# Fitting an antibody to a Chloroflexota FHA domain

A surface that mixes exposed hydrocarbon with charged loops poses a chemical problem: a binder has to cover the nonpolar parts without leaving polar groups stripped of water and unpaired. The target here was an FHA domain-containing protein from a Chloroflexota bacterium, and the binder was an antibody Fv. All structures and binding effects below were inferred by computation, not observed in experiments.

Target sequence: MVRLSECGLPLENAPAFEAPDLAPPKLAVNDRTLQIPLQVELVIGRADPAREWMPDIDLLPFGGTSAAGVSRRHARLVWYGHWQIEDLDSANGTLLDRQRIEPHKPHDLKPGAIIQIGKLYLVYYG

Starting antibody: VH: QVQLVESGGGLIQPGGSLRLSCAASGFTSDDIMFSWVRQAPGKGLEWVSVIYLDTFPYYADSVKGRFTISRDNSKNTLYLQMNSLRAEDTAVYYCARFSLAHLNLDYWGQGTLVTVSS VL: QSALTQPPSASGSPGQSVTISCTGTSSNLLGYGPLSWYQQHPGKAPKLMIYEVSNRPSGVPDRFSGSKSGNTASLTVSGLQAEDEADYYCSSGPGSGSLGVFGGGTKLTVL

The predicted pose of the binder on its target:
């Protein structure tokens, strides 16, 4: 269980934000598994150091550049007892199992799902 | 250097069982998708099974319930357990790696022949 | 029947160009997804020739090219050589909850 203030500091007196079954999503890109923080919301995109921007899941090290069609805030994963993916109105869209998903609409992730973000493919496997 | 070597093929009667092995070298524990592909004599290629790491197997409808794909990371080996074999399962069986980076089968073994005949 | 349809044969003389088509039975199969081409000589394992519609792996000659228009992908072999005589398969790889598919194959004959 993780409790955070708006600035990311732990809140000792806040009502518990319970996520009892929360586990990091298991993702791979470029045949590599990702190290993913334990959070209920994870932004996927490319880092932009000039703007001091870092997504929770940074695709830049895997070739996820602007030229590869990856937005700074491309998609997000959100926990609602299971993982969902949502396109954040990215420049090139997000494909889930070869279907472009509607921006700002959550879609369930099933194990084995292939997510296309620009020229990169991710697999969700649990 | 990536290599895949299949073994375990042979002649078997209908209703029999065989286990195919695919010894993998040059892969890391992070390589995530492997496949079995078969080819009946004189025919085209057919996907048989895929496994994501060691967790999420998928099968062709023609083999569901009879074939089981698995992976032993300690031996760096991929398996295909084939039960209740039928004449139409006669084929060369290839193991292959599916590259998520490029969505292709970039490394193939040499294949192993399975013949199902009375 | 494969969901990817190829002509069963194609032919050309040395130095000519030959195009092999691969047509999906669903626009979602080719309209949004990548496609690969494999070459197979008799008695040998398939070899990847084209991936993501039009890219060549290292070591594949540039006389092999791929393209897509609508629901049809094409493999073009220019400057045809004797060693190009082989079977050619298009394929759409596996996805969530489903296996990929191979086309039925095209036997390319060099005359």
């Amino acid at each position: 269980m993780v409790r955070l203030s708006e600035c990311g500091l732990p809140l000792e007196n806040a009502p518990a934000f319970e996520a009892p079954d929360l586990a990091p999503p298991k993702l791979a890109v470029n045949d590599r598994t990702l190290q993913i923080p334990l959070q209920v919301e994870l932004v996927i995109g490319r880092a932009d150091p000039a703007r001091e921007w870092m997504p929770d899941i940074d695709l830049l090290p895997f070739g996820g550049t602007s030229a590869a069609g990856v937005s700074r805030r491309h998609a997000r994963l959100v926990w609602y007892g299971h993982w969902q993916i949502e396109d954040l109105d990215s420049a090139n869209g997000t494909l889930l199992d070869r279907q472009r998903i509607e921006p700002h609409k959550p879609h369930d992730l099933k194990p084995g799902a292939i997510i296309q973000i620009g020229k990169l493919y991710l697999v969700y496997y649990g | 250097q990536v290599q895949l070597v299949e073994s375990g093929g042979g002649l078997i009667q209908p209703g029999g069982s065989l286990r195919l092995s695919c010894a993998a070298s040059g892969f890391t524990s992070d390589d995530i998708m492997f496949s079995w592909v078969r080819q009946a004599p004189g025919k085209g290629l057919e996907w048989v099974s895929v496994i994501y790491l060691d967790t999420f197997p998928y099968y062709a409808d023609s083999v569901k319930g009879r074939f089981t794909i698995s992976r032993d990371n300690s031996k760096n080996t991929l398996y295909l357990q084939m039960n209740s074999l039928r004449a139409e399962d006669t084929a060369v069986y290839y193991c292959a790696r599916f590259s998520l980076a490029h969505l292709n089968l970039d490394y193939w073994g040499q294949g192993t022949l399975v013949t199902v005949s009375s | 029947q494969s969901a990817l349809t190829q002509p069963p044969s194609a032919s050309g003389s040395p130095g000519q160009s030959v195009t092999i088509s691969c047509t999906g039975t669903s626009s979602n199969l080719l309209g949004y997804g990548p496609l690969s081409w494999y070459q197979q000589h008799p008695g040998k394992a398939p070899k990847l020739m084209i991936y993501e519609v039009s890219n060549r792996p290292s070591g594949v000659p540039d006389r092999f090219s791929g393209s897509k228009s609508g629901n049809t992908a094409s493999l073009t072999v220019s400057g045809l050589q004797a060693e190009d005589e082989a079977d050619y398969y298009c394929s759409s790889g596996p996805g969530s909850g489903s296996l990929g598919v191979f086309g039925g194959g095209t036997k390319l004959t060099v005359l």

Numbering runs sequentially along each chain. In the starting model, the heavy chain covered target A28, V29, P111, G112, Y121, V123 and Y125, while the light chain met target L95 and Y121 and hydrogen-bonded to D97 and R98. Each variant was compared with its parent, the best design up to that point.

## Variant 1

Changing heavy-chain M to H at position 33 and F to Y at position 56 lowered predicted affinity. In the parent, M33 had no persistent target contact, while F56 lay against target P111 and Y125. The variant could not be placed reliably, so the cost could not be traced to either mutation.

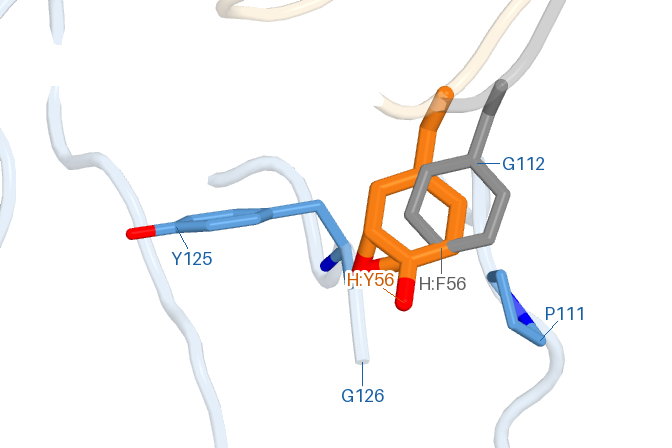
Heavy-chain F to Y at position 56 near target P111, G112 and Y125, with the old side chain gray, the new one orange and target residues blue. The close-ups each come from a single predicted structure, whose polar contacts are dashed; a bond that most other predictions lack is treated as absent in the text.

## Variant 2

With heavy-chain L to Y at position 103 and light-chain S to Y at position 92, the design ranked worse. L103 had rested on target Y121, and S92 had hydrogen-bonded to target R98. Large rings may have crowded these sites, but the binding pose was too uncertain to tell.

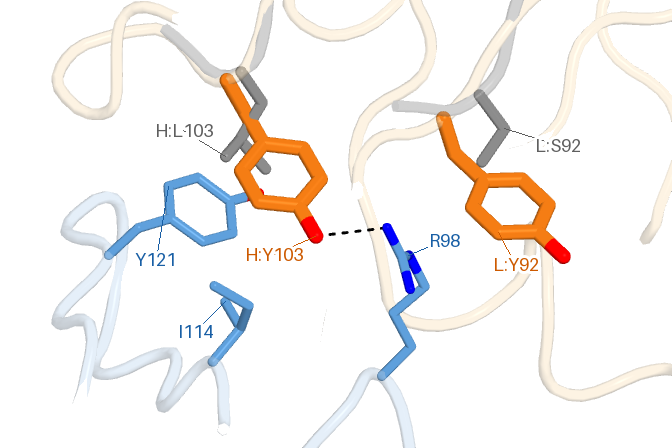
Heavy-chain L to Y at position 103 and light-chain S to Y at position 92, with target R98, I114 and Y121.

## Variant 3

Light-chain N to L at position 28, together with S to R at position 96, underperformed in silico. N28 had grazed target R98 and Q99, and the S96 backbone had hydrogen-bonded to target D97. Arginine can pair with aspartate, but it needs much more room than serine. No dependable pose emerged to test that explanation.

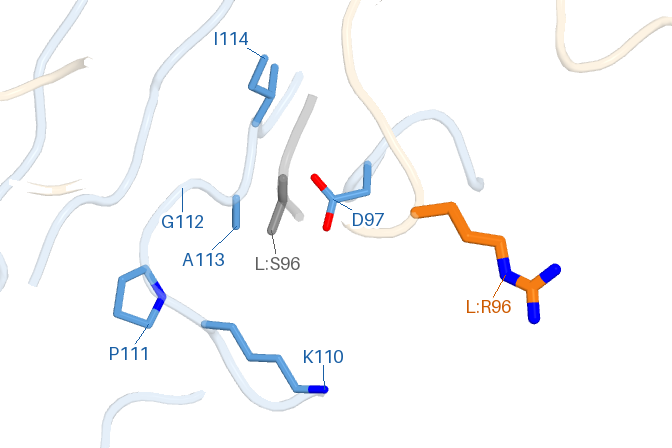
Light-chain S to R at position 96, overlaid on the parent's pose near target D97, K110 and G112.

## Variant 4

Light-chain N to A at position 28 and G to L at position 95 came out behind in the prediction. The first removed an amide from beside target R98 and Q99. The second put a bulky side chain on a CDR-L3 glycine that had no lasting target contact, possibly constraining the loop. The resulting pose was unresolved.

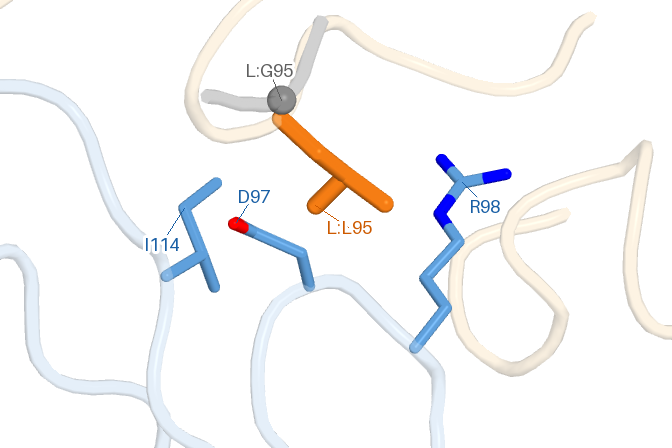
Light-chain G to L at position 95, overlaid on the parent's pose near target D97, R98 and I114.

## Variant 5

Three heavy-chain mutations, I to S at position 32, L to Q at position 53 and L to K at position 103, gave lower predicted affinity. The original residues had brushed target A28 and D31, leaned on target Y125 and covered target Y121, respectively. Making all three polar plausibly weakened hydrophobic packing, although the variant had no trustworthy pose.

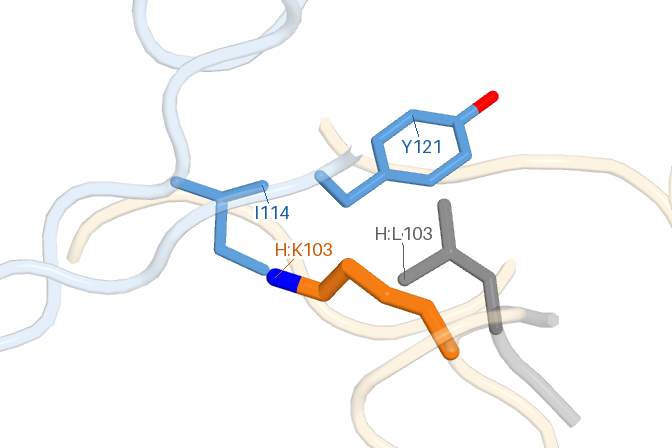
Heavy-chain L to K at position 103, overlaid on the parent's pose near target I114 and Y121.

## Variant 6

This variant combined heavy-chain L to M at position 53 and L to Y at position 103 with light-chain Y to W at position 32, and it ranked worse. The replaced residues had touched target Y125, Y121 and L95, respectively. The pose was again uncertain, but since the replacements were largely hydrophobic, shape may have mattered as well as polarity.

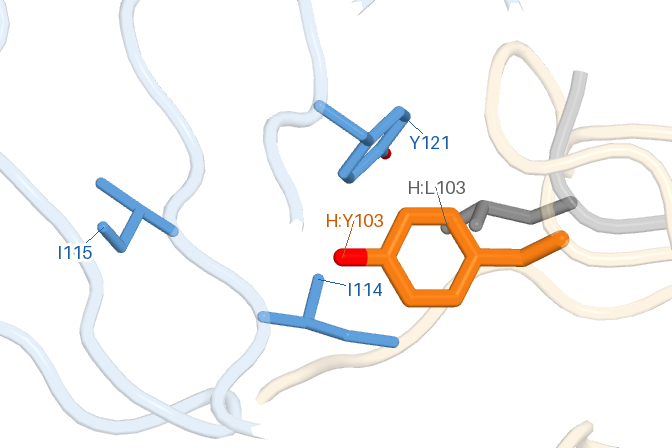
Heavy-chain L to Y at position 103, overlaid on the parent's pose near target I114, I115 and Y121.

## Variant 7

Heavy-chain D to S at position 31 and light-chain Y to D at position 32 outperformed the parent in silico, and both were carried forward. The heavy-chain residue grazed target D31 before and after, so serine may have relieved repulsion between like charges. The light-chain aspartate gave up tyrosine's close packing with target L95 but came loosely near target R100 and Q116, where a carboxylate seemed well suited. Heavy-chain Y52, F56 and L100 also gained packing with target Y125, G126 and D31, respectively.

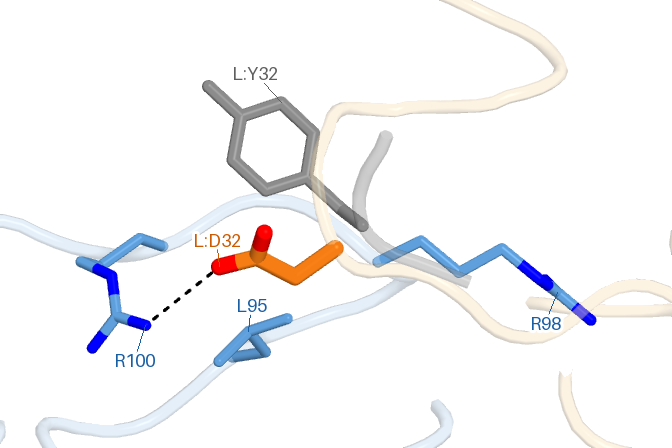
Light-chain Y to D at position 32, with target L95, R98 and R100.

## Variant 8

Heavy-chain A to Q at position 101, with light-chain L to S at position 30 and G to S at position 95, raised predicted affinity and became the parent. Q101 settled against target N30, which alanine had only skimmed, and S95 firmed up a faint contact with target D97. Both brought polar side chains to polar neighbours, a plausible benefit, though neither was tested alone. Light-chain position 30 made no consistent contact either way. Heavy-chain Y52 lost a hydrogen bond to the target G112 backbone, and heavy-chain L100 lost packing with target D31.

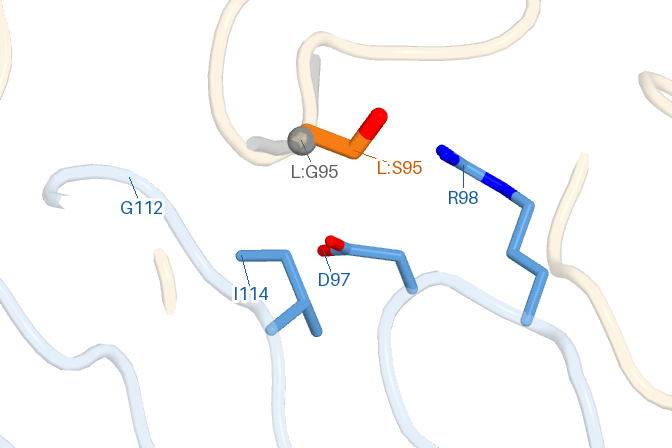
Light-chain G to S at position 95, with target D97, R98, G112 and I114.

## Variant 9

Heavy-chain D to E at position 54 and P to A at position 57 came out ahead in the prediction and were kept. Neither position engaged the target before or after, so any effect was probably indirect, perhaps through a less constrained CDR-H2. Heavy-chain F56 traded contact with target G126 for G112, heavy-chain L100 gained packing with target A28, and light-chain E52 formed a hydrogen bond to target Y121.

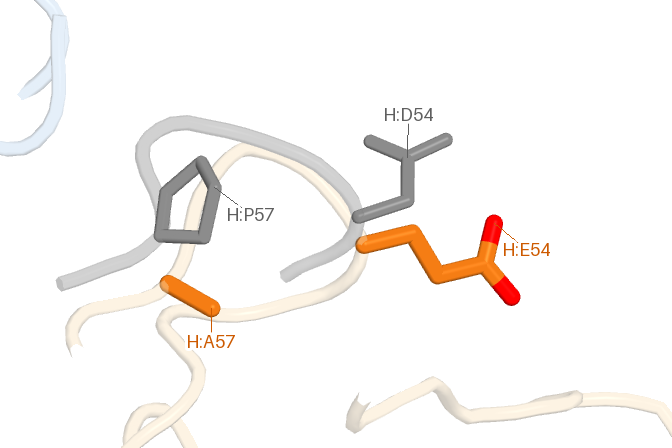
Heavy-chain D to E at position 54 and P to A at position 57, with no target residue close enough to draw.

## Variant 10

Predicted affinity fell with heavy-chain I to A at position 32 and Y to L at position 58. Alanine lost isoleucine's packing with target A28 and D31, and leucine lost both the contact with target P111 and the hydrogen bond to its backbone. Heavy-chain Y52 left target G112 and Y125, and heavy-chain L53 moved from target Y125 to R32. New contacts, including a salt bridge from heavy-chain E54 to target K26, apparently did not compensate.

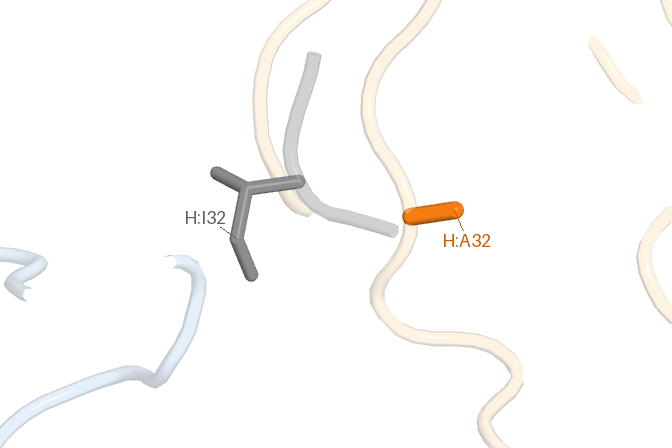
Heavy-chain I to A at position 32, with the parent overlaid on the new pose and no target residue close enough to draw.

## Variant 11

Heavy-chain F to M at position 34 and Y to L at position 58 ranked about level with the parent, which was retained. Position 34 stayed out of the interface. L58 again lost target P111, and heavy-chain F56 slipped off target G112 and Y125. Unless M34 compensated, Y58 was replaceable, making the shortened isoleucine the likelier liability in variant 10.

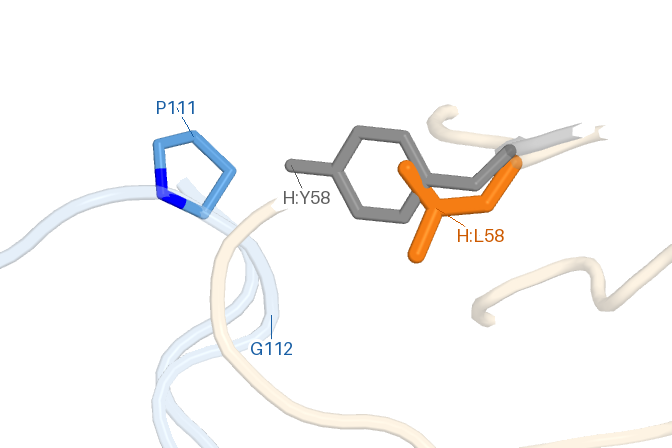
Heavy-chain Y to L at position 58, with target P111 and G112.

## Variant 12

Heavy-chain S to F at position 29 and H to E at position 102 ranked far worse. Their light contacts with target D31 and Y121, respectively, disappeared. Heavy-chain I32 also left target A28, and F56 left target G112 and Y125, while heavy-chain S31, L53 and E54 found new contacts. This rearrangement suggested that the added bulk or charge had disturbed how the loops sat.

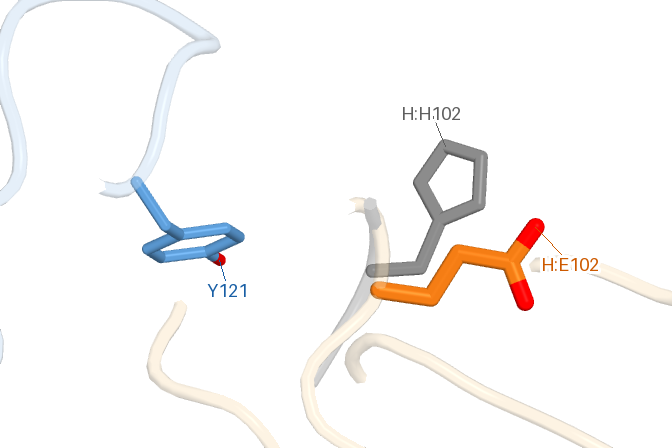
Heavy-chain H to E at position 102, with target Y121.

## Variant 13

Predicted affinity was much lower after heavy-chain F to W at position 56, R to T at position 97 and H to R at position 102. Tryptophan lost target G112 but kept P111 and Y125, adding a hydrogen bond to the Y125 backbone. Positions 97 and 102 lost marginal contacts with target D31 and Y121. Hydrogen bonds from heavy-chain S99 to target D31 and from light-chain E52 to target Y121 also vanished, hinting at a disturbance around CDR-H3.

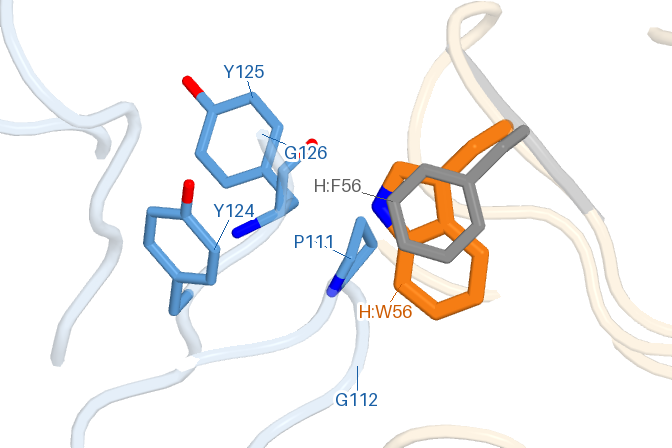
Heavy-chain F to W at position 56, with target P111, G112 and Y125.

## Variant 14

Heavy-chain S to T at position 29, F to Y at position 56 and Q to L at position 101 left predicted affinity essentially unchanged, and the parent stayed. T29 still grazed target D31, and Y56 kept target P111 but lost G112 and Y125. L101 pressed against target N30, which glutamine touched only lightly in this parent's model. Light-chain D32 lost a salt bridge to target R100, and light-chain E52 lost its bond to target Y121. Gains and losses may have cancelled.

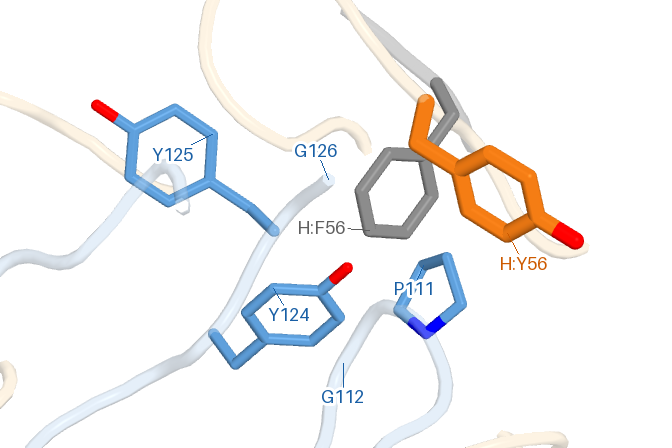
Heavy-chain F to Y at position 56, with target P111, G112 and Y125.

## Variant 15

Heavy-chain R to A at position 97 and light-chain S to T at position 30 underperformed by a wide margin in silico. R97 had only brushed target D31, and S30 target R98 and Q99. Such faint contacts did not explain the drop, and the variant could not be positioned with confidence. Together with variant 13, this suggested that R97 might support CDR-H3 from its base.

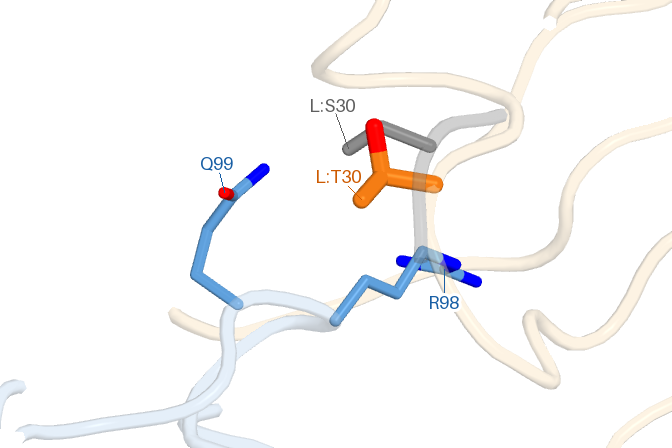
Light-chain S to T at position 30, overlaid on the parent's pose near target R98 and Q99.

## What the predictions favored

Variant 9, which also carried the mutations of variants 7 and 8, was the best design. It ranked far better than the start and had a confidently predicted interface.

Final antibody: VH: QVQLVESGGGLIQPGGSLRLSCAASGFTSDSIMFSWVRQAPGKGLEWVSVIYLETFAYYADSVKGRFTISRDNSKNTLYLQMNSLRAEDTAVYYCARFSLQHLNLDYWGQGTLVTVSS VL: QSALTQPPSASGSPGQSVTISCTGTSSNLSGDGPLSWYQQHPGKAPKLMIYEVSNRPSGVPDRFSGSKSGNTASLTVSGLQAEDEADYYCSSGPSSGSLGVFGGGTKLTVL

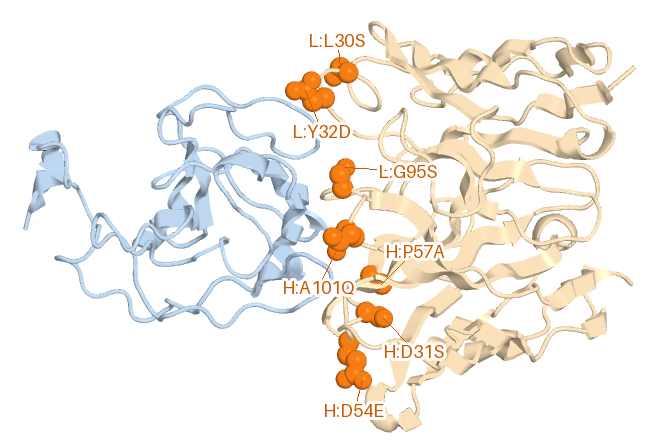
The final complex, with the target pale blue, the binder pale orange and side chains that differ from the start as orange spheres.

On the target's nonpolar patch, the predictions favored aliphatic and aromatic cover from the heavy chain: I32 at target A28, L100 at A28 and V123, L103 at I114 and Y121, and Y52, L53 and F56 around Y125. Ringed side chains at heavy-chain position 56 kept contact with target P111, while Y58 appeared less essential.

Around the charged loops, they favored small polar or oppositely charged partners. Target D31 was met by heavy-chain S99 and the backbones of D30 and L100, with neutral serine at heavy-chain position 31. Light-chain S95 and S96 met target D97, the light-chain G93 backbone bonded to target R98, and light-chain D32 and E52 paired with target R100 and Y121.

Because mutations always came in groups, the cautions remained inferences. The predictions argued against bulky residues at light-chain positions 92, 95 and 96, against shrinking heavy-chain I32, and against tyrosine or lysine at heavy-chain position 103. They also favored keeping heavy-chain R97 and H102: both made little contact with the target, yet every variant that replaced either ranked far worse.